Student: The target is a CSD domain-containing protein: MSINGKVKWFNPTKGYGFIAREDSEKDVFVHSSAVQEANLELNEGDQISFDITETPKGNSAINLQKN

The starting antibody Fv, numbered sequentially along each chain, is: VH: EVQLVESGGGLVQPGGSLRLSCAASGFTFSFFFMNWVRQAPGKGLEWVGEIISYLGLVTTHYAESVKGRFTISRDDSKNSLYLQMNSLKTEDTAVYYCARLQNDGWGFNSDEYLSAPWGQGTTVTVSS VL: DIVMTQTPLSLSVTPGQPASISCKSSQSISTLGGDFMLNWVLQKPGQSPQRLIYEGSNRDSGVPDRFSGSGSGTDFTLKISRVEAEDVGVYYCMQSYGSYTFGQGTKLEIK

A model of the two together, with the target as the first chain:
């Protein structure tokens, strides 16, 4: 269930970024709301674990934890 | 098959207003963030602004040259992006493009994620 | 704003010869492990812009492998190993690290 990845980039002003997944060649979107919920600060290159939520409006990383 | 089609350009006097539209098709519009980019005659590309929407949260960002005068909006039910331009100046004369500028959005399980389409552009001329 | 500076601004190339375009940013736009925040865009005569390279070095679908992107930090390069007539147009680098900004463009012509 939990997926590991590496933060490609995160722009705190724009409020989003992308995570390179270990299990896929496709990156996953992460929104500042998930970062705030996890009480984290994301920087490029951070190793994190997360779940993916799939909704009618899109897929995103949630339940973030720094490794 | 992916298309972005701009419309609403025309001739307008300085101080006037104009509303541009961008109709999207061939991809799941609501998954992606959108941008406006302009190109003055004989000049290079200039980013105008972006609209980022996620789960009811909407954020817009603008180039300093248009901040306070231009407003970007979108209607996902109509697959449409808009640019409201107020207090127009002669310097705003350009071809205006709607575009996806990088791989950004939440269309995780779609081949659409790795594309960055541009529209054909609509011409705005601001002159007296 | 992050300023993107391209050199040269104009390039005239014999068909079959290589071409190289430099793009420099006013501050680092690289990420660890790669050039994630730089794109190359081509505008052919009379056409809308189209993306060629994303995230520093990845070719978009349908872009020939004679195009390659490289660099990191503040220095980025687009190379065309063998220029063809269809490559004529204006090439822009674009950073996406902050607000998007474009370089001035490099006009490529066949001589």

Tutor: Every structure and change in binding here is a prediction rather than a measurement.

Student: The first trial is heavy-chain Gln102Gly/Phe108Asn, in CDR-H3. Gln102 grazes target Trp9 and Tyr16, and Phe108 rests against target Asn59. Is this variant an upgrade or a downgrade?

Tutor: Neither; it is a predicted sideways move, so the start remains our template, the best design so far. Gly102 makes no lasting contact, and Asn108 only brushes target Lys26. Neither original side chain seems essential.

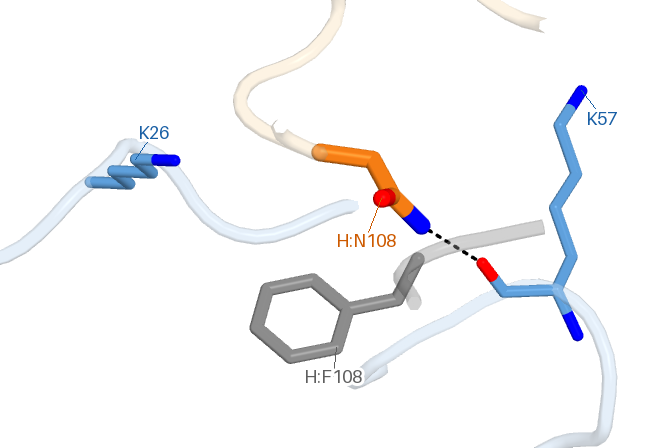
Heavy-chain Phe108Asn near target Lys26 and Lys57, with the old binder laid onto the new pose, the old side chain gray, the new one orange and target residues blue. In every panel, a dashed line is a polar contact in that particular model; a bond that most other predictions lack is treated as absent in the text.

Student: Heavy-chain Ser53 and Thr59, in CDR-H2, have no stable contact with the target. Could Ser53Thr/Thr59Arg boost binding?

Tutor: Yes, a boost is predicted, and both edits enter the template. Arg59 lies against target Lys14 and hydrogen-bonds to Ser32 and the backbone of Pro12 and Thr13. Thr53 still makes no contact, so arginine's reach is a plausible explanation, though this trial cannot separate the edits.

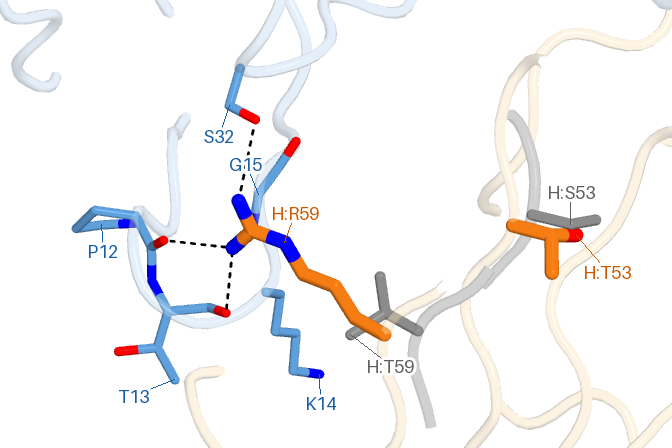
Heavy-chain Ser53Thr/Thr59Arg with target Pro12 through Gly15 and Ser32.

Student: Heavy-chain Arg59Lys replaces that arginine and its bonds to the target loop. Is this a stronger or weaker binder than the template?

Tutor: Neither; it is modelled about on par, and arginine stays. Lys59 keeps only the bond to the target's Thr13 backbone. A long, positive side chain reaching that loop may be enough.

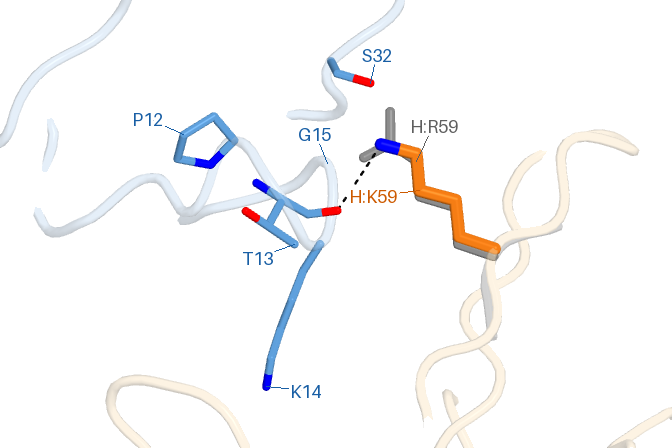
Heavy-chain Arg59Lys with target Pro12 through Gly15 and Ser32.

Student: Heavy-chain Arg59Ala removes the same side chain, together with light-chain Leu32Arg in CDR-L1. Leu32 touches target Lys6, Lys8 and Glu44, and its backbone bonds to Glu44. Does the pair compromise recognition?

Tutor: Yes, predicted recognition suffers badly. No reliable bound arrangement emerges, so there are no new contacts to read. Losing the loop bonds could hurt, as could placing a positive charge beside two lysines.

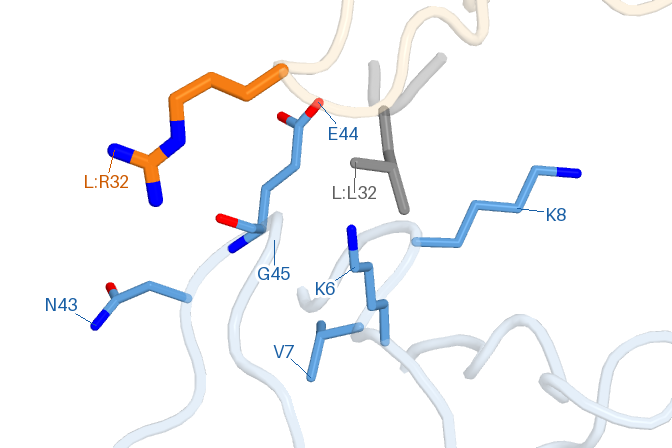
Light-chain Leu32Arg, laid onto the earlier design's pose, near target Lys6, Lys8 and Glu44.

Student: Heavy-chain Phe33, in CDR-H1, sits against target Tyr16 and Phe29. Is Phe33Tyr going to bind worse?

Tutor: Yes, far worse in the prediction, with no dependable placement on the target. Tyrosine adds only a hydroxyl, which suggests that this aromatic patch lacks the room or a hydrogen-bond partner for it.

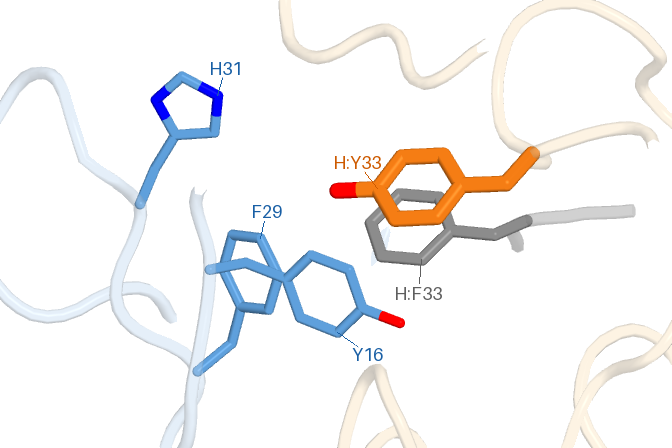
Heavy-chain Phe33Tyr with target Tyr16, Phe29 and His31.

Student: Heavy-chain Ile52 contacts target Lys14 and Tyr16, while light-chain Ser99 just reaches that lysine. Which way does binding move with Ile52His/Ser99Gln?

Tutor: Downward: computed binding deteriorates sharply, and the bound arrangement is uncertain. A polar ring may fit poorly where isoleucine sits, or glutamine may crowd the lysine, but neither edit is tested alone.

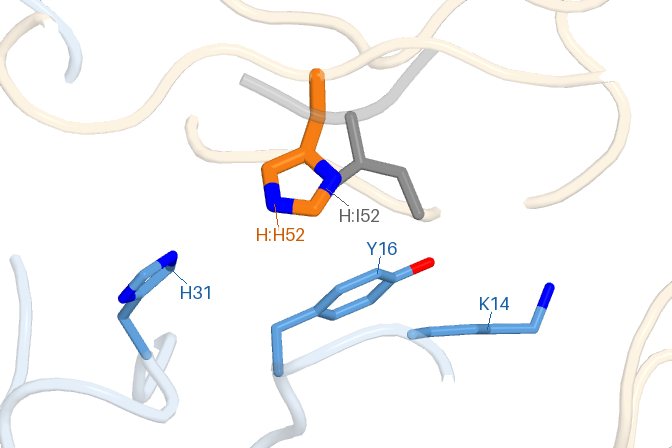
Heavy-chain Ile52His with target Lys14, Tyr16 and His31.

Student: Next is heavy-chain Arg59Asn with light-chain Ser30Lys. Arg59 holds the target loop around Thr13, and Ser30 skims target Glu44. Upgrade or downgrade?

Tutor: A large predicted downgrade, without a trustworthy structure of the complex. Asparagine may be too short to reach the loop, though the added lysine could share the blame.

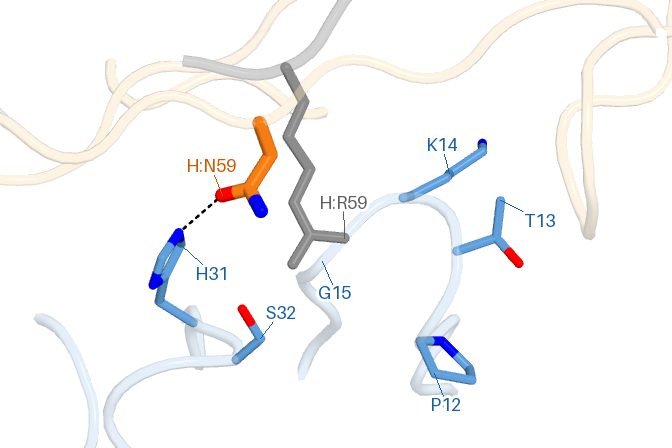
Heavy-chain Arg59Asn with target Pro12 through Gly15, His31 and Ser32.

Student: Light-chain Leu32 lies against target Lys6, Lys8 and Glu44. Could Leu32Tyr boost binding?

Tutor: Yes, it is expected to, and it joins the template. Tyr32 contacts target Lys6, Lys8 and Gly45, hydrogen-bonds to Lys6 and pairs backbone to backbone with Lys8. Light-chain Thr31 also gains contact with target Lys8. The ring probably suits the lysines' hydrocarbon stems without adding a repelling charge.

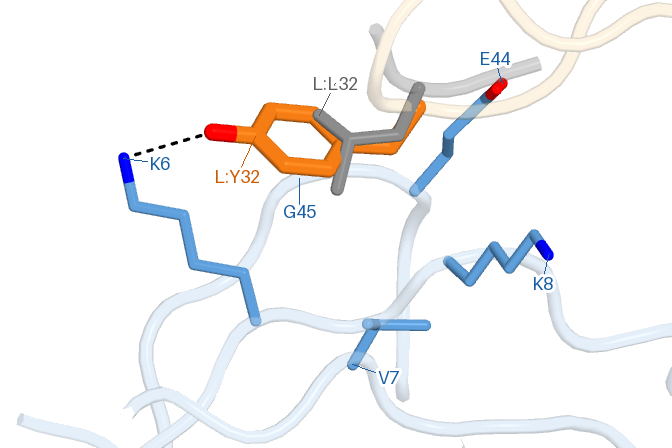
Light-chain Leu32Tyr with target Lys6, Lys8, Glu44 and Gly45.

Student: In this template, heavy-chain Phe108 only grazes target Gly58 and Asn59. Is Phe108Trp a stronger or weaker binder?

Tutor: Stronger, by prediction, and the edit is carried forward. Trp108 settles against target Phe29, Lys57 and Gly58. Heavy-chain Trp106 now meets target Phe18, and heavy-chain Tyr113 bonds to the target's Lys57 backbone. The larger ring seems to fill space that phenylalanine hardly uses, which would also explain why asparagine is tolerated in the first trial.

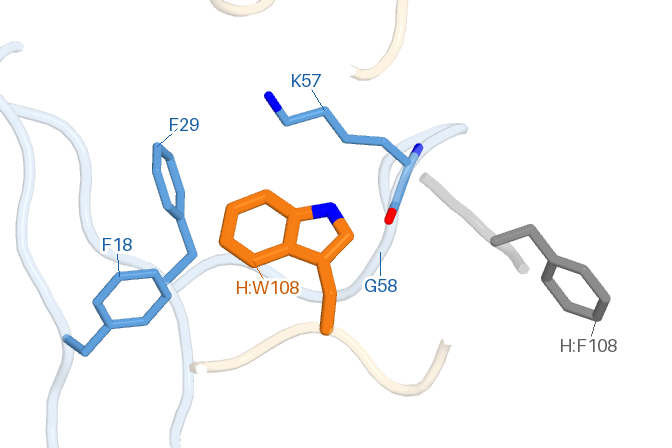
Heavy-chain Phe108Trp, with the old binder laid onto the new pose, near target Phe18, Phe29, Lys57 and Gly58.

Student: Light-chain Gly98, in CDR-L3, bonds through its backbone to target Lys14. Does Gly98Arg compromise recognition?

Tutor: Yes, severely in the model. Arg98 merely brushes target Asn11, and light-chain positions 96 and 98 both lose their backbone bonds to target Lys14. A bulky, positive side chain probably disturbs the turn that receives this lysine.

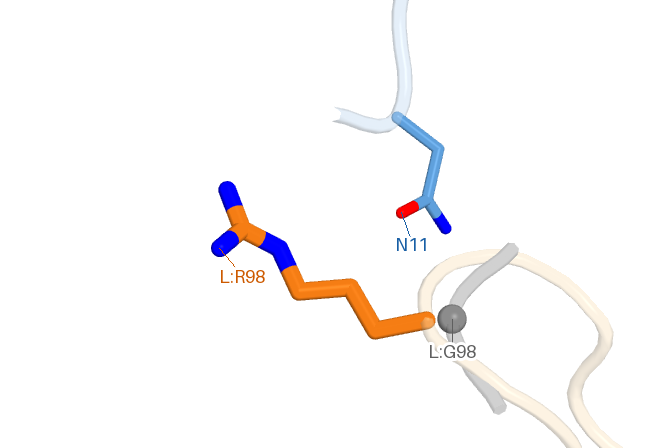
Light-chain Gly98Arg with target Asn11.

Student: In the same loop, light-chain Tyr97 rests on target Trp9 and hydrogen-bonds to Trp9, Asn11 and Glu44. Light-chain Tyr100 touches and bonds to target Lys14. Is Tyr97Arg/Tyr100Pro going to bind worse?

Tutor: Yes, worse binding is predicted. Arg97 keeps the backbone bond to target Asn11 and forms a salt bridge with Glu44, but leaves Trp9. Pro100 scarcely reaches target Lys14. The new charge pair apparently cannot make up for replacing both rings.

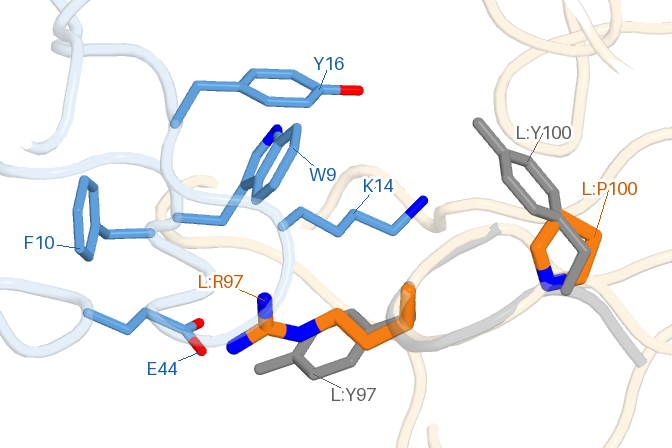
Light-chain Tyr97Arg/Tyr100Pro with target Trp9, Lys14 and Glu44.

Student: Heavy-chain Asn109 has no lasting target contact, while light-chain Tyr100 holds target Lys14. What is the direction of any change with Asn109Asp/Tyr100Gly?

Tutor: Steeply downward for computed binding. Asp109 grazes target Lys26 and Asn59, Gly100 loses contact, and light-chain Tyr97 drops its bond to target Glu44. Both variants lacking Tyr100 decline, which hints that it matters, but each carries another edit.

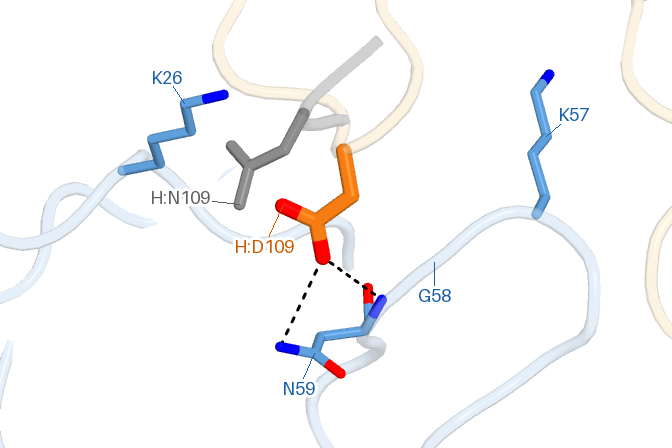
Heavy-chain Asn109Asp with target Lys26 and Lys57 through Asn59.

Student: Heavy-chain Tyr54, in CDR-H2, lies across target Phe29, His31 and Ser60, hydrogen-bonding to the serine. Is Tyr54Thr an upgrade or a downgrade?

Tutor: A large downgrade in the prediction. Thr54 still touches target Phe29 and His31 and bonds to the histidine, but loses Ser60. Bonds to target Asn11, Pro12 and Lys14 disappear elsewhere, so tyrosine's length may help seat the whole antibody.

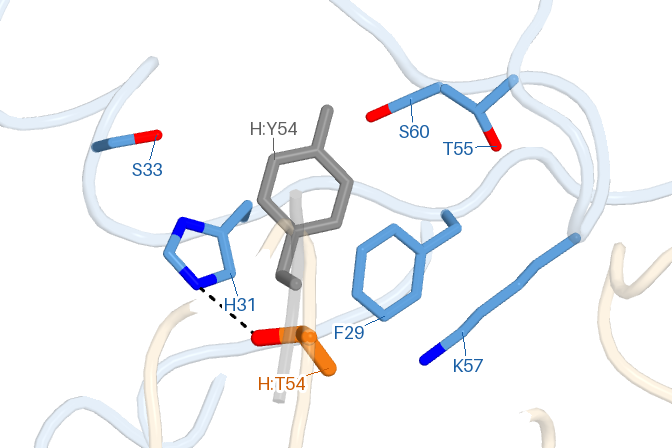
Heavy-chain Tyr54Thr with target Phe29, His31 and Ser60.

Student: Light-chain Met37, in CDR-L1, leans on target Trp9. Could Met37Tyr boost binding?

Tutor: No, it is expected to reduce binding greatly. Tyr37 still meets target Trp9, but light-chain Tyr32 loses its backbone pairing with target Lys8, and heavy-chain contacts with target Thr55 and Lys57 are trimmed. A rigid ring may shift the target where flexible methionine adapts to it.

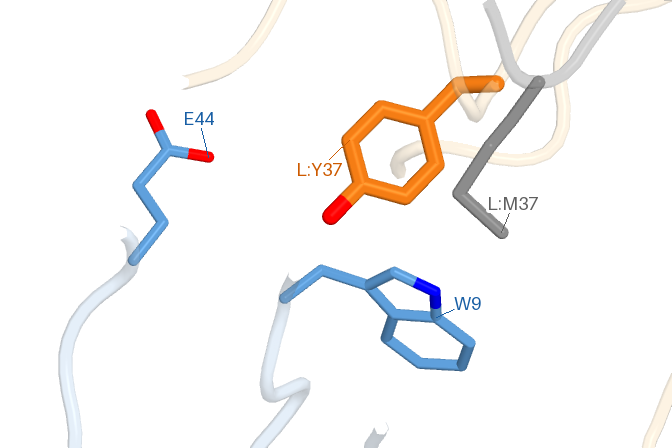
Light-chain Met37Tyr with target Trp9 and Glu44.

Student: Nearby, light-chain Asp35 touches target Lys8 and forms a salt bridge with it. Is Asp35Gln stronger or weaker than the template?

Tutor: Much weaker, as modelled. Gln35 hydrogen-bonds to target Lys8, but the salt bridge is gone, as is light-chain Ser96's bond to target Lys14. Negative charge appears to matter here.

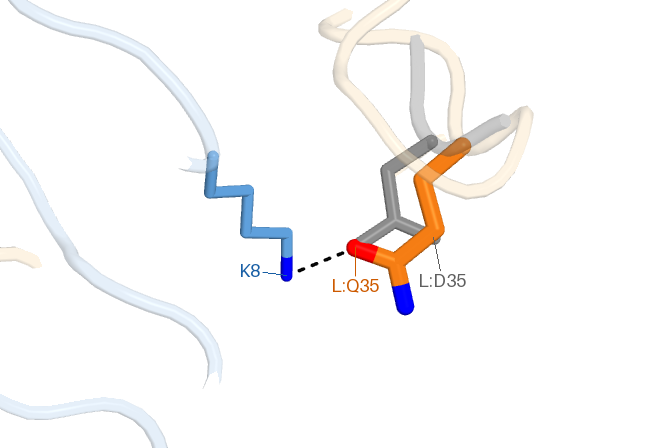
Light-chain Asp35Gln with target Lys8.

Student: Heavy-chain Phe31, in CDR-H1, contacts target Pro56 and Lys57, with a backbone bond to the lysine. Does Phe31Tyr compromise recognition?

Tutor: No, predicted recognition is about unchanged, and the template keeps phenylalanine. Tyr31 makes the same contacts. Its hydroxyl presumably finds room that is lacking at heavy-chain position 33.

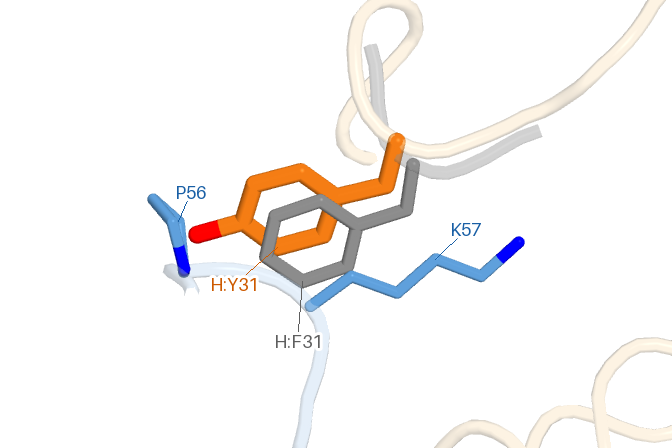
Heavy-chain Phe31Tyr with target Pro56 and Lys57.

Student: Heavy-chain Arg59 now touches target Lys14 and Gly15, and still bonds to Pro12, Thr13 and Ser32. Is Arg59Ser going to bind worse?

Tutor: Yes, it is computed to bind worse. Ser59 loses those bonds and only skims target Lys14. This single edit supports the idea that the position needs length, positive charge or both, as arginine and lysine provide.

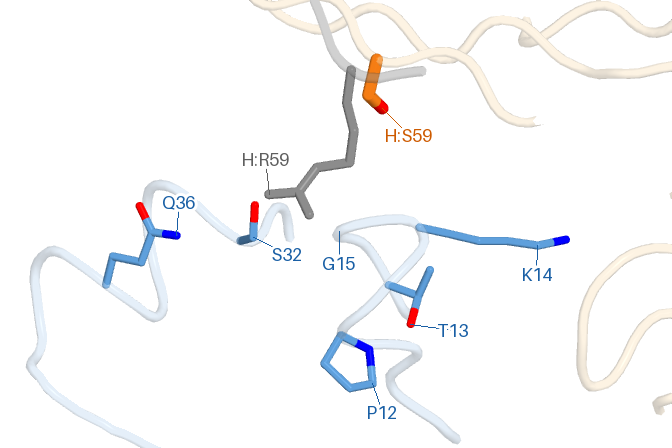
Heavy-chain Arg59Ser with target Pro12 through Gly15, Ser32 and Gln36.

Student: Which design is best overall?

Tutor: The one with heavy-chain Ser53Thr/Thr59Arg/Phe108Trp and light-chain Leu32Tyr. It is predicted to bind far better than the start, with a confidently modelled interface: VH: EVQLVESGGGLVQPGGSLRLSCAASGFTFSFFFMNWVRQAPGKGLEWVGEIITYLGLVRTHYAESVKGRFTISRDDSKNSLYLQMNSLKTEDTAVYYCARLQNDGWGWNSDEYLSAPWGQGTTVTVSS VL: DIVMTQTPLSLSVTPGQPASISCKSSQSISTYGGDFMLNWVLQKPGQSPQRLIYEGSNRDSGVPDRFSGSGSGTDFTLKISRVEAEDVGVYYCMQSYGSYTFGQGTKLEIK

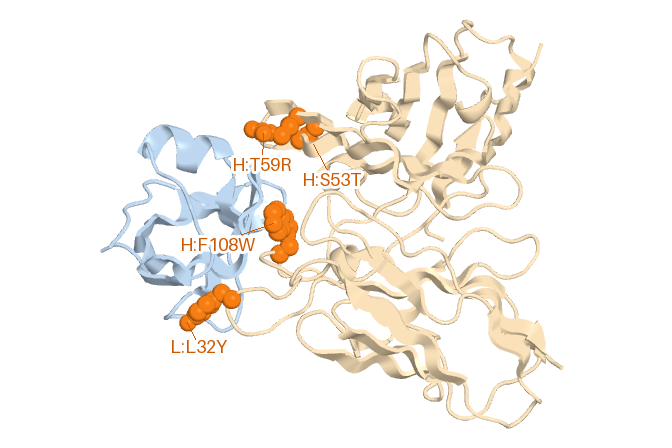
The whole final complex, with the target pale blue, the binder pale orange and side chains that differ from the start as orange spheres.

Student: What does this target want from a binder?

Tutor: The predictions favor covering its exposed aromatic residues with closely fitted side chains. In the heavy chain, that means Phe33, Tyr54 and Trp108 around target Phe29, with Ile52 beside target Tyr16. In the light chain, it means Met37 and Tyr97 against target Trp9.

They also favor partners for the target's lysines. Target Lys8 suits a ring at light-chain position 32 and an acid at 35. Target Lys14 is held by the backbone of light-chain Ser96 and Gly98 and by Tyr100, while arginine or lysine at heavy-chain position 59 reaches the neighboring target backbone. Beside target Lys57, either phenylalanine or tyrosine serves at heavy-chain position 31.

The predictions argue against a hydroxyl on heavy-chain Phe33, short side chains at heavy-chain positions 54 and 59, tyrosine at light-chain position 37, arginine in place of light-chain Gly98, and removing the charge of light-chain Asp35.